The starting design was a 66-residue minibinder that laid a sheet of strands and their loops against a mostly helical, arginine-rich face of the regulatory protein RecX from Gammaproteobacteria.

Target sequence: MAKRETGCQTESEVYATAVGLLARREHSQRELETKLKTRGVMPELIESVLNRLVDERLQSDERFAEAYLRQRSGKGYGPRRIVAELRERGVDDALVSAQFREAVAQGEIDWYERAASVYSKKFGDRPIEDMKERAKRMRFLQYRGFDHDHIAVVLEGE

Starting binder sequence: EEEVTIKFKDDNGKEKTVTMAAKDFEEEEDPEENTTAGVFELEEKEYMAIVKNEDDEIHIYVIELQ

Backbone model:
Amino acid sequence: MAKRETGCQTESEVYATAVGLLARREHSQRELETKLKTRGVMPELIESVLNRLVDERLQSDERFAEAYLRQRSGKGYGPRRIVAELRERGVDDALVSAQFREAVAQGEIDWYERAASVYSKKFGDRPIEDMKERAKRMRFLQYRGFDHDHIAVVLEGE
Amino acid sequence: EEEVTIKFKDDNGKEKTVTMAAKDFEEEEDPEENTTAGVFELEEKEYMAIVKNEDDEIHIYVIELQ
């Protein structure tokens, strides 16, 4: 007899699952594909459902990238980190570059200001007393994904 | 032996592979993000590998440190 838990899902059920995911937040196409694969959905059905969601404009890598950049930058992550995260989620490099240029051009993000804010929140106004402390602070800003230029300005201002 | 093999693309888009020991991921630990990070050098460049657990998936990010 057929099992209901895996491999037996209908297109209507898979579509409803995907719409439910998208209702909570934007997803990249690769993210949805991965989540549906983990739920045991057959590849042909995944492809059919994803094509439908794209055609209906319910899924958009562009909207996902925009929302992701806004969220992660707001949490104090820098451009190198966010680029790596978007690439891992399957967003095209050209689209990623366009989103970053747009955000800076529109004044929504100033990466120097963001690096200074993250630094201030983490370390306050405590002075750097030795080179070991300086290296620790540099490594933290690198972990957050800020570029060398952003880090240099922050550490020089201290 | 506790090792992890990481595939990533460098700045030129060329795929690279590095093997790191699990203990090398103690450079940064961030429980709020469920991440750990380790630093490695490959071809005279320094990188940070960041491992994050999210939604029953493991994500690995690689950032060149320059």

All structures and binding effects here were computed and would need experimental confirmation. Binder A37, M48 and I50 gathered around target Y143, I50 and I63 lay against target R81, and Y61 covered target A84, E85 and E88. Around them, binder D11, E33 and E46 formed salt bridges with target R80, R72 and R139, respectively. Every edit below was to the binder.

The first design carried G38A+Y61F. G38, in strand 3, had no lasting target contact, while Y61, in strand 5, added a hydrogen bond with target R89 to its packing. Here the edits raised predicted binding, and this became the working design. A38 still made no lasting contact. F61 gave up the hydrogen bond and settled against target R81, A84 and E85. A fully nonpolar ring may have suited the surface around that alanine, though A38 could also have helped by stiffening its strand.

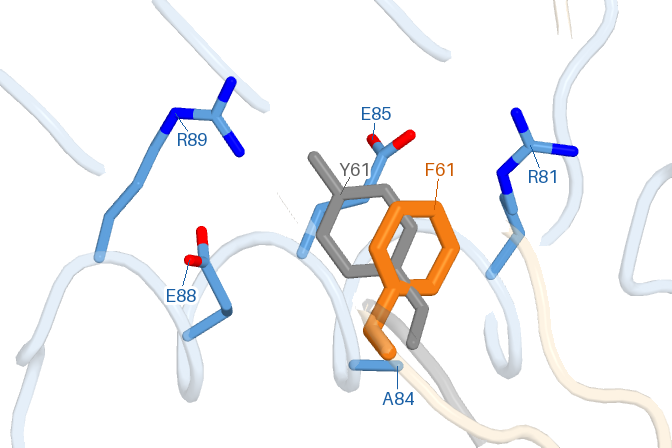
Y61F, with the old side chain in gray, the new one in orange, and target R81, A84, E85, E88 and R89 in blue. The close-ups each come from a single predicted structure, whose polar contacts are dashed; the description keeps to bonds found in a majority of the models.

E32Q+E33L removed two loop charges. E32 had rested on target Y77, and E33 had hydrogen-bonded to that tyrosine while pairing with target R72 and R81. The computed verdict was strongly destabilizing for binding, and the edits were dropped. The binder could no longer be placed reliably. Neutral side chains cannot form salt bridges, so the loop had probably lost its hold on this basic patch.

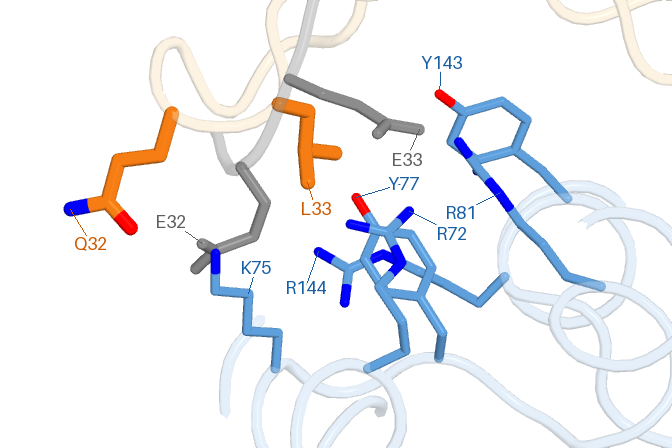
E32Q+E33L beside target R72, K75, Y77 and R81.

T35A+A37M changed strand 3, where T35 had hydrogen-bonded to target Y143 and A37 no longer held a steady contact. With these edits, the complex was predicted to form more readily, and both entered the working design. A35 had no lasting partner, but M37 reached target Y143, as did binder V39 and L65. Surrounding the aromatic ring with nonpolar side chains seemed worth more than the lost hydrogen bond.

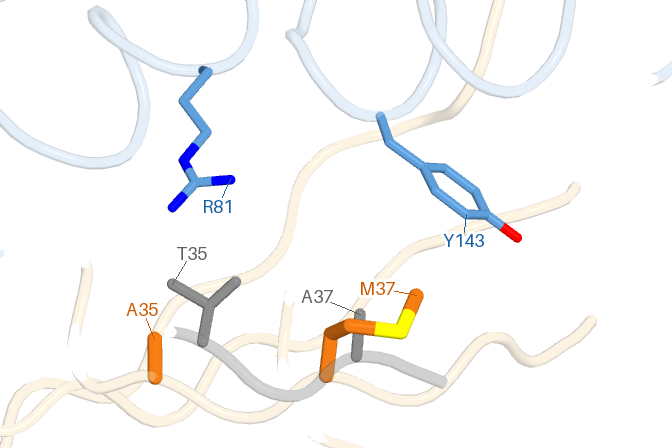
T35A+A37M with target R81 and Y143.

Next came E29D+F61K. Loop residue E29 had paired with target K122 and R144, and F61 had lain across target A84, E85 and E88. Next to the working design, the variant was predicted to bind far worse and was set aside. No dependable binding orientation emerged. Lysine may have put a charge where nonpolar packing was needed, and the shorter aspartate may have fallen short of its basic partners.

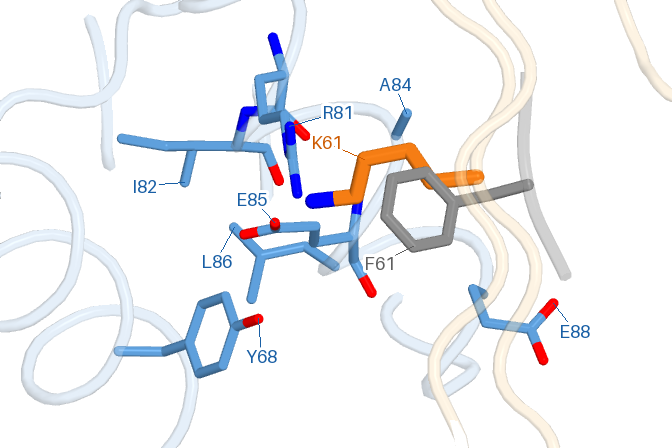
F61K laid onto the earlier design's pose, among target residues including R81, A84, E85 and E88.

L65R+Q66M altered the binder's tail. L65 had touched target Q142 and Y143, and Q66 had touched target R80, D147 and H148. The pair was annotated as strongly affinity-reducing in the prediction and was not kept. R65 hydrogen-bonded to target Q142, while M66 retained only target R80. Binder positions 37, 39 and 65 all came off target Y143, suggesting that the nonpolar cluster there had been disrupted.

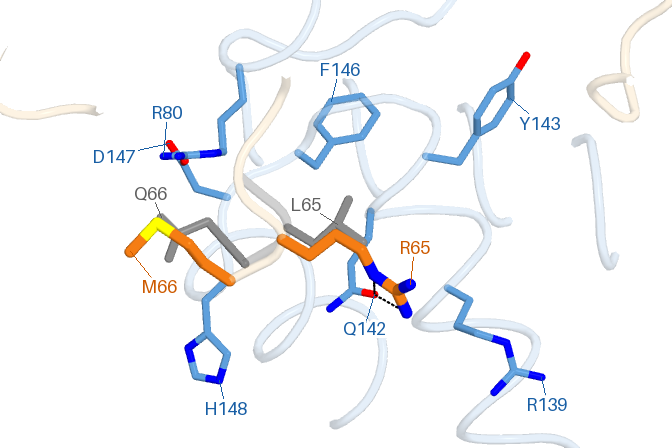
L65R+Q66M near target R80, Q142, Y143, D147 and H148.

K16Y+D24E changed a strand 2 residue and a loop residue, neither in regular contact with the target. In the calculations, the edits left binding about unchanged, and the working design stood. The new side chains also stayed clear of the target, which likely explained the result.

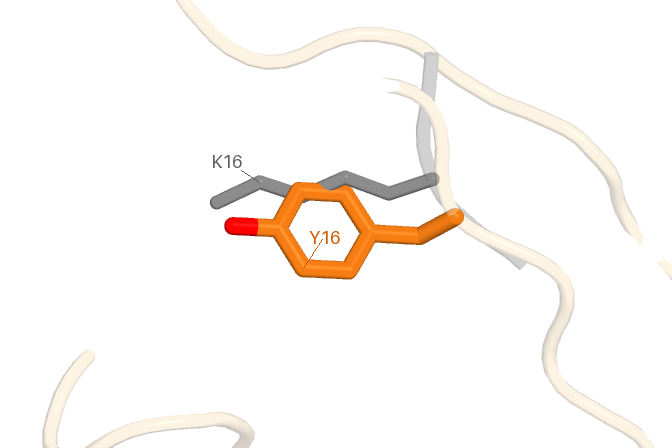
K16Y, with no target residue close enough to draw.

H59N+E64K fell in strand 5. H59 had leaned on target E88 and R89, and E64 had held target R80 by a salt bridge and a backbone hydrogen bond. Here the edits sharply lowered predicted binding and were discarded. N59 lost the packing, K64 kept only the backbone bond, and binder D11 also parted from target R80. Losing the histidine ring, placing a positive charge beside an arginine, or both could have been responsible.

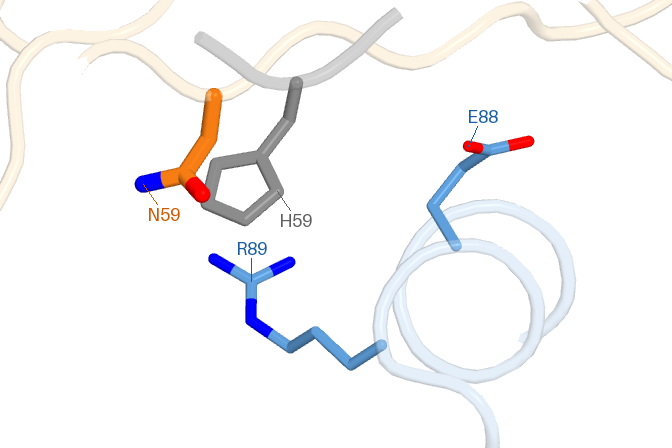
H59N with target E88 and R89.

E29G+E33L replaced two loop glutamates. E29 had bridged to target K122 and R144, and E33 to target R72, K75 and R81. The modelled verdict was severely destabilizing for binding, so neither edit was kept. G29 had no stable contact, and L33 merely rested on target Y77 without the former hydrogen bond. Binder D30 picked up target R144, but this apparently could not replace the lost charge pairing.

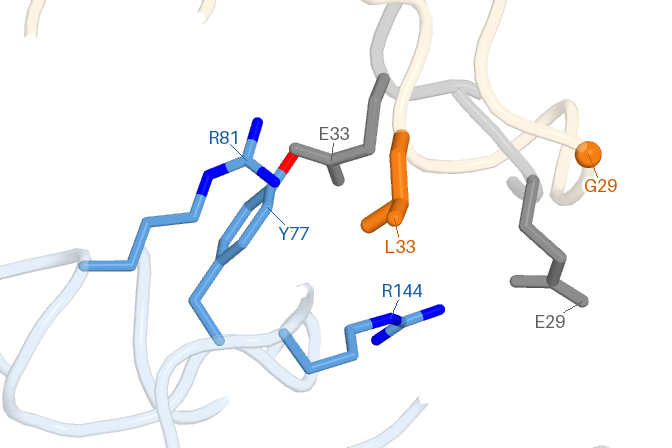
E29G+E33L with target Y77, R81 and R144, the old binder laid onto the new pose.

D11L+M48D followed. Loop residue D11 had paired with target R80, and M48, in strand 4, had touched target Y143. The edited complex was expected to form about as readily, and the working design was retained. L11 lay against target R80 and D48 still met target Y143, while binder E64 lost its bonds to that arginine. The R80 salt bridges thus looked dispensable and binder position 48 tolerant, unless opposing effects had cancelled.

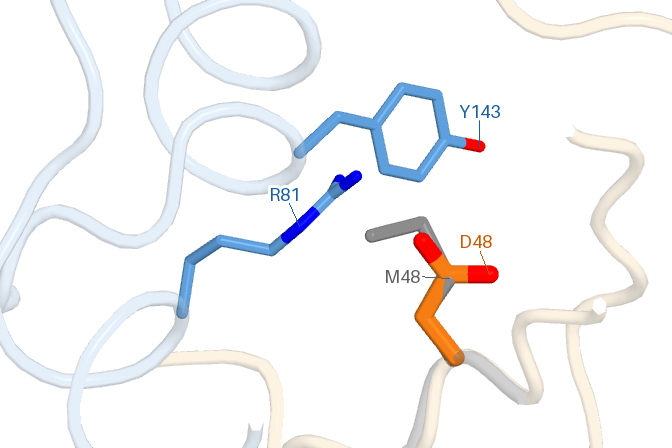
M48D beside target R81 and Y143.

In E54D+E57K, the original strand 4 residue E54 had paired with target R89, and E57 in strand 5 had rested on target T34. Compared with the working design, the variant was predicted to bind about equally well and was not adopted. Both contacts survived. The shorter acid still reached its arginine, and the contact at position 57 seemed indifferent to charge.

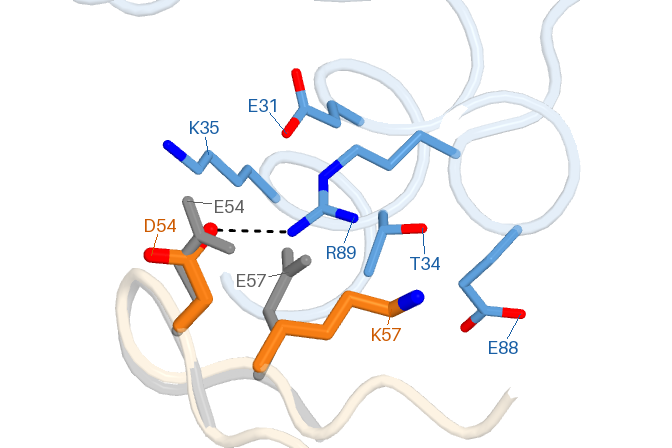
E54D+E57K with target E31, T34, K35, E88 and R89.

D11P+E57M again changed the binder's partners for target R80 and T34. The computed annotation was roughly affinity-neutral, leaving the working design in place. P11 let go of the target, M57 spread over target E31, T34 and K35, and binder E32 gained a salt bridge to target K75. Contacts at both edited positions appeared to count for little.

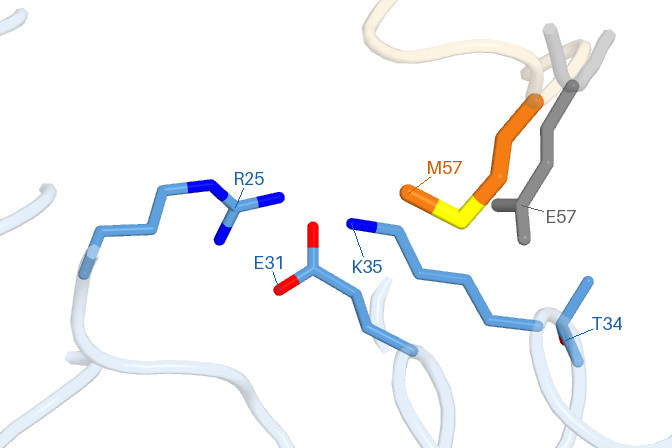
E57M near target R25, E31, T34 and K35.

E29I+I60T exchanged the glutamate that paired with target K122 and R144, along with a strand 5 residue that only grazed target E88. The calculations predicted weaker binding, and the edits were dropped. T60 remained marginal, while I29 lay against target R139, F140 and Y143. Binder E28 lost its bridge to target R81, and binder V39 left target Y143. The new nonpolar contact probably did not repay the lost salt bridges.

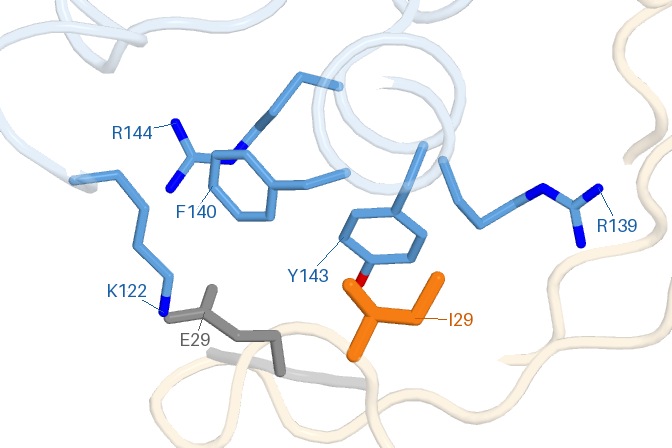
E29I among target K122, R139, F140, Y143 and R144.

K9G+E28L came next. K9, in strand 1, had just brushed target R87, and loop residue E28 had paired with target R81. With these edits, the complex was predicted to form much less readily, so they were not carried forward. L28 turned to target Y143, and the salt bridge from binder E29 to target K122 gave way to a backbone hydrogen bond. Rearrangement of the acidic loop was a plausible cause, although glycine could also have loosened strand 1.

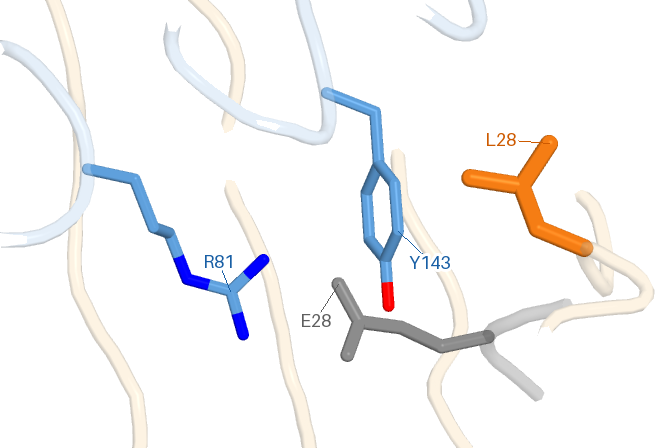
E28L with target R81 and Y143.

E28T+D30E changed the same partner of target R81, together with D30, which had only skimmed target K75 and Y77. Against the working design, the variant bound worse in the model and was set aside. T28 met target Y143, and E30 reached target F140 and paired with R144. Meanwhile binder M37 and V39 left target Y143, and binder E46 lost target R139. The loop's new contacts seemed to have displaced more useful ones.

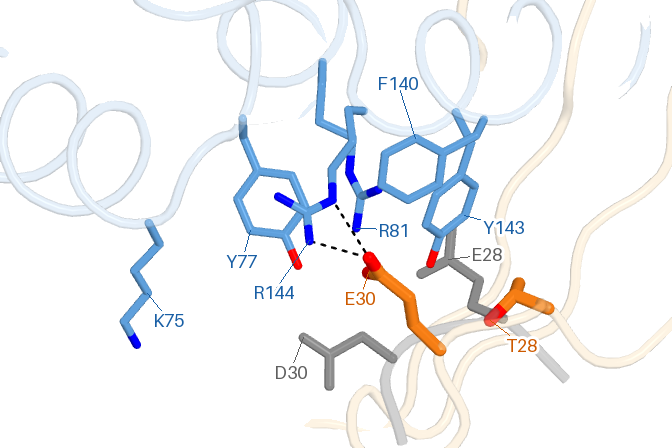
E28T+D30E with target K75, Y77, R81, F140, Y143 and R144.

F61Y+L65I made two conservative edits, where F61 had covered target A84, E85 and E88 and L65 had touched target Q142 and Y143. The predicted effect was affinity-reducing, and neither was kept. Both new residues preserved that packing, and Y61 regained its hydrogen bond to target R89. Together with the first design, this suggested that the hydroxyl cost more to strip of water than its bond returned. Neither comparison isolated position 61, however, and the branching of I65 may have disturbed the tail.

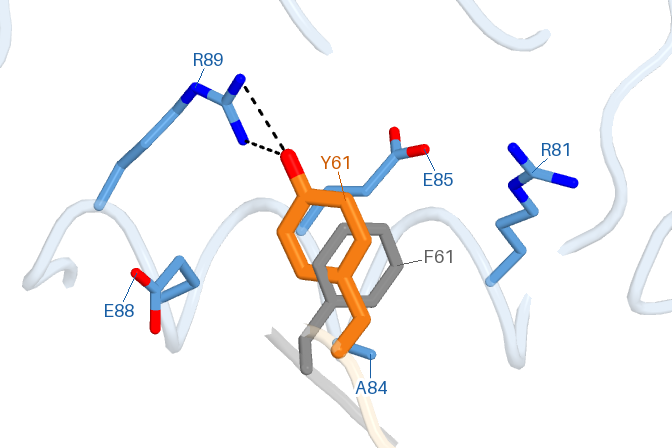
F61Y beside target R81, A84, E85, E88 and R89.

M37Y+I50Q changed the middle of the sheet, where M37 had lain on target Y143 and I50, in strand 4, on target R81. The calculations predicted much weaker binding, and the edits were discarded. Y37 still touched target Y143, and Q50 hydrogen-bonded to target R81, so the contacts alone did not explain so large a loss. A partly buried amide or a rigid, bulky ring may have fitted poorly.

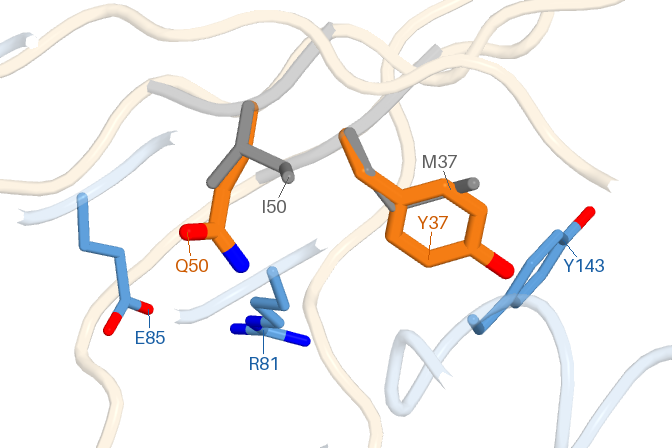
M37Y+I50Q with target R81, E85 and Y143.

E57Q+F61V replaced the glutamate on target T34 and the ring over target A84, E85 and E88. Here the edits kept predicted binding about steady, and the working design stayed. Q57 touched target T34 and K35, and V61 reached the same residues as phenylalanine had. Nonpolar character seemed to matter more than an aromatic ring at position 61.

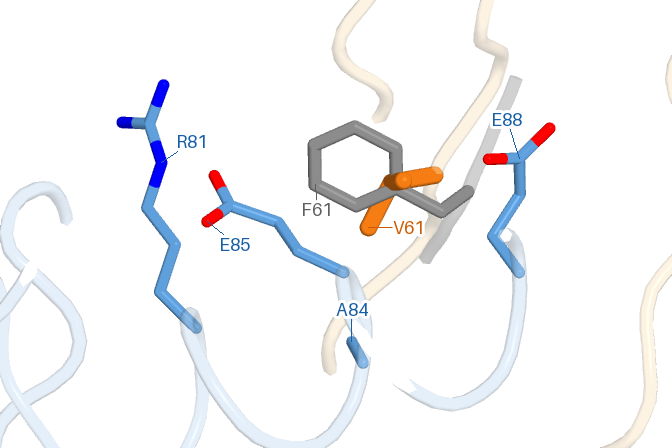
F61V against target R81, A84, E85 and E88.

In K16H+I60K, the old K16 had stood clear of the target and I60 had been at the very edge of target E88. The computed verdict was stabilizing for binding, and this became the working design. H16 remained out of contact, K60 made a backbone hydrogen bond to target E88, and binder E32 paired with target K75. Lysine near an acidic residue was a plausible benefit, particularly as the earlier design edited at position 16 had been neutral, but H16 could not be ruled out.

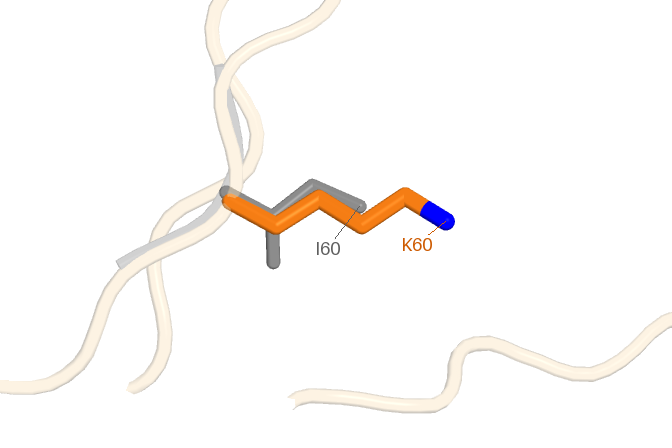
I60K, with no target residue near enough to be drawn.

I50V+F61L shortened two nonpolar side chains. I50 had rested on target R81, and F61 on target R81, A84, E85 and E88. Next to the working design, the variant was predicted to bind about equally well and was not adopted. V50 scarcely reached target R81, and L61 kept only target E85 and E88, so both sites appeared to tolerate smaller nonpolar residues. Binder K60 also lost its backbone bond, which cast doubt on that bond as the sole source of the preceding gain.

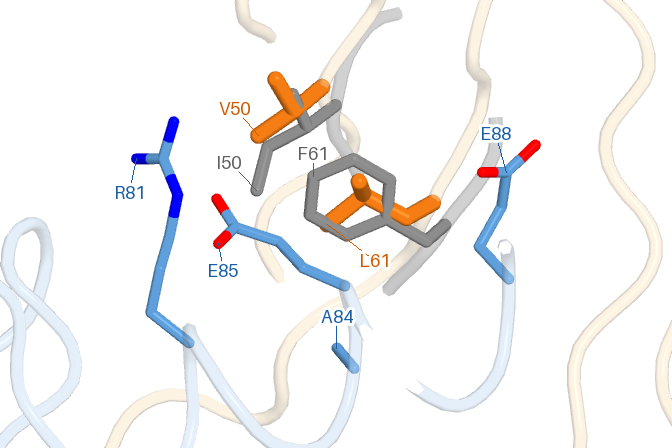
I50V+F61L with target R81, A84, E85 and E88.

The best design overall carried K16H+T35A+A37M+G38A+I60K+Y61F. It had a confidently modelled interface and was predicted to bind far better than the start.

Final binder sequence: EEEVTIKFKDDNGKEHTVTMAAKDFEEEEDPEENATMAVFELEEKEYMAIVKNEDDEIHKFVIELQ

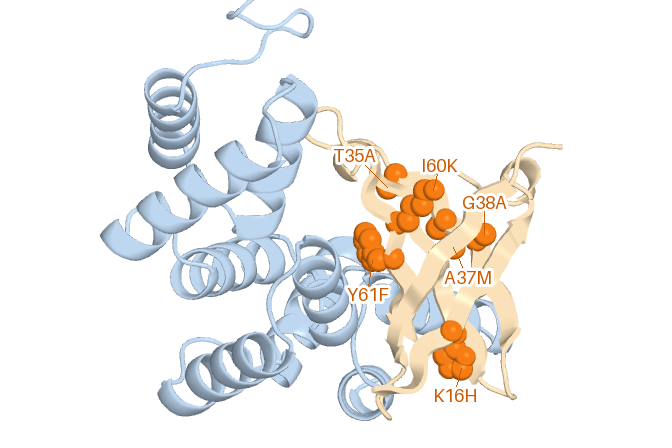
The whole final complex, with the target in pale blue, the binder in pale orange and the side chains that differ from the start as orange spheres.

The predictions favored a nonpolar sheet face bordered by acidic loops, although edits always came in pairs and the role of each position remained an inference. On that face, binder M37, V39 and L65 enclosed target Y143, and isoleucine or valine at position 50 faced target R81. Phenylalanine, valine or leucine at 61 covered the target helix around E85 and E88, with binder H59 alongside. In the loop, the predictions favored glutamates at 28, 29 and 33 to meet target R72, K75, R81 and K122. Alanines at binder positions 35 and 38 and lysine at 60 accompanied gains, while positions 11, 16, 24, 48 and 57 tolerated the changes tried and 54 accepted either acid.

The predictions disfavored removing or shortening those loop glutamates, adding polar groups at binder positions 37, 50 or 61, and placing positive charge at 64 or 65 against this already basic surface. New hydrogen bonds and extra packing repeatedly failed to rescue predicted binding when the loop's salt bridges or the nonpolar cover on target Y143 had been lost.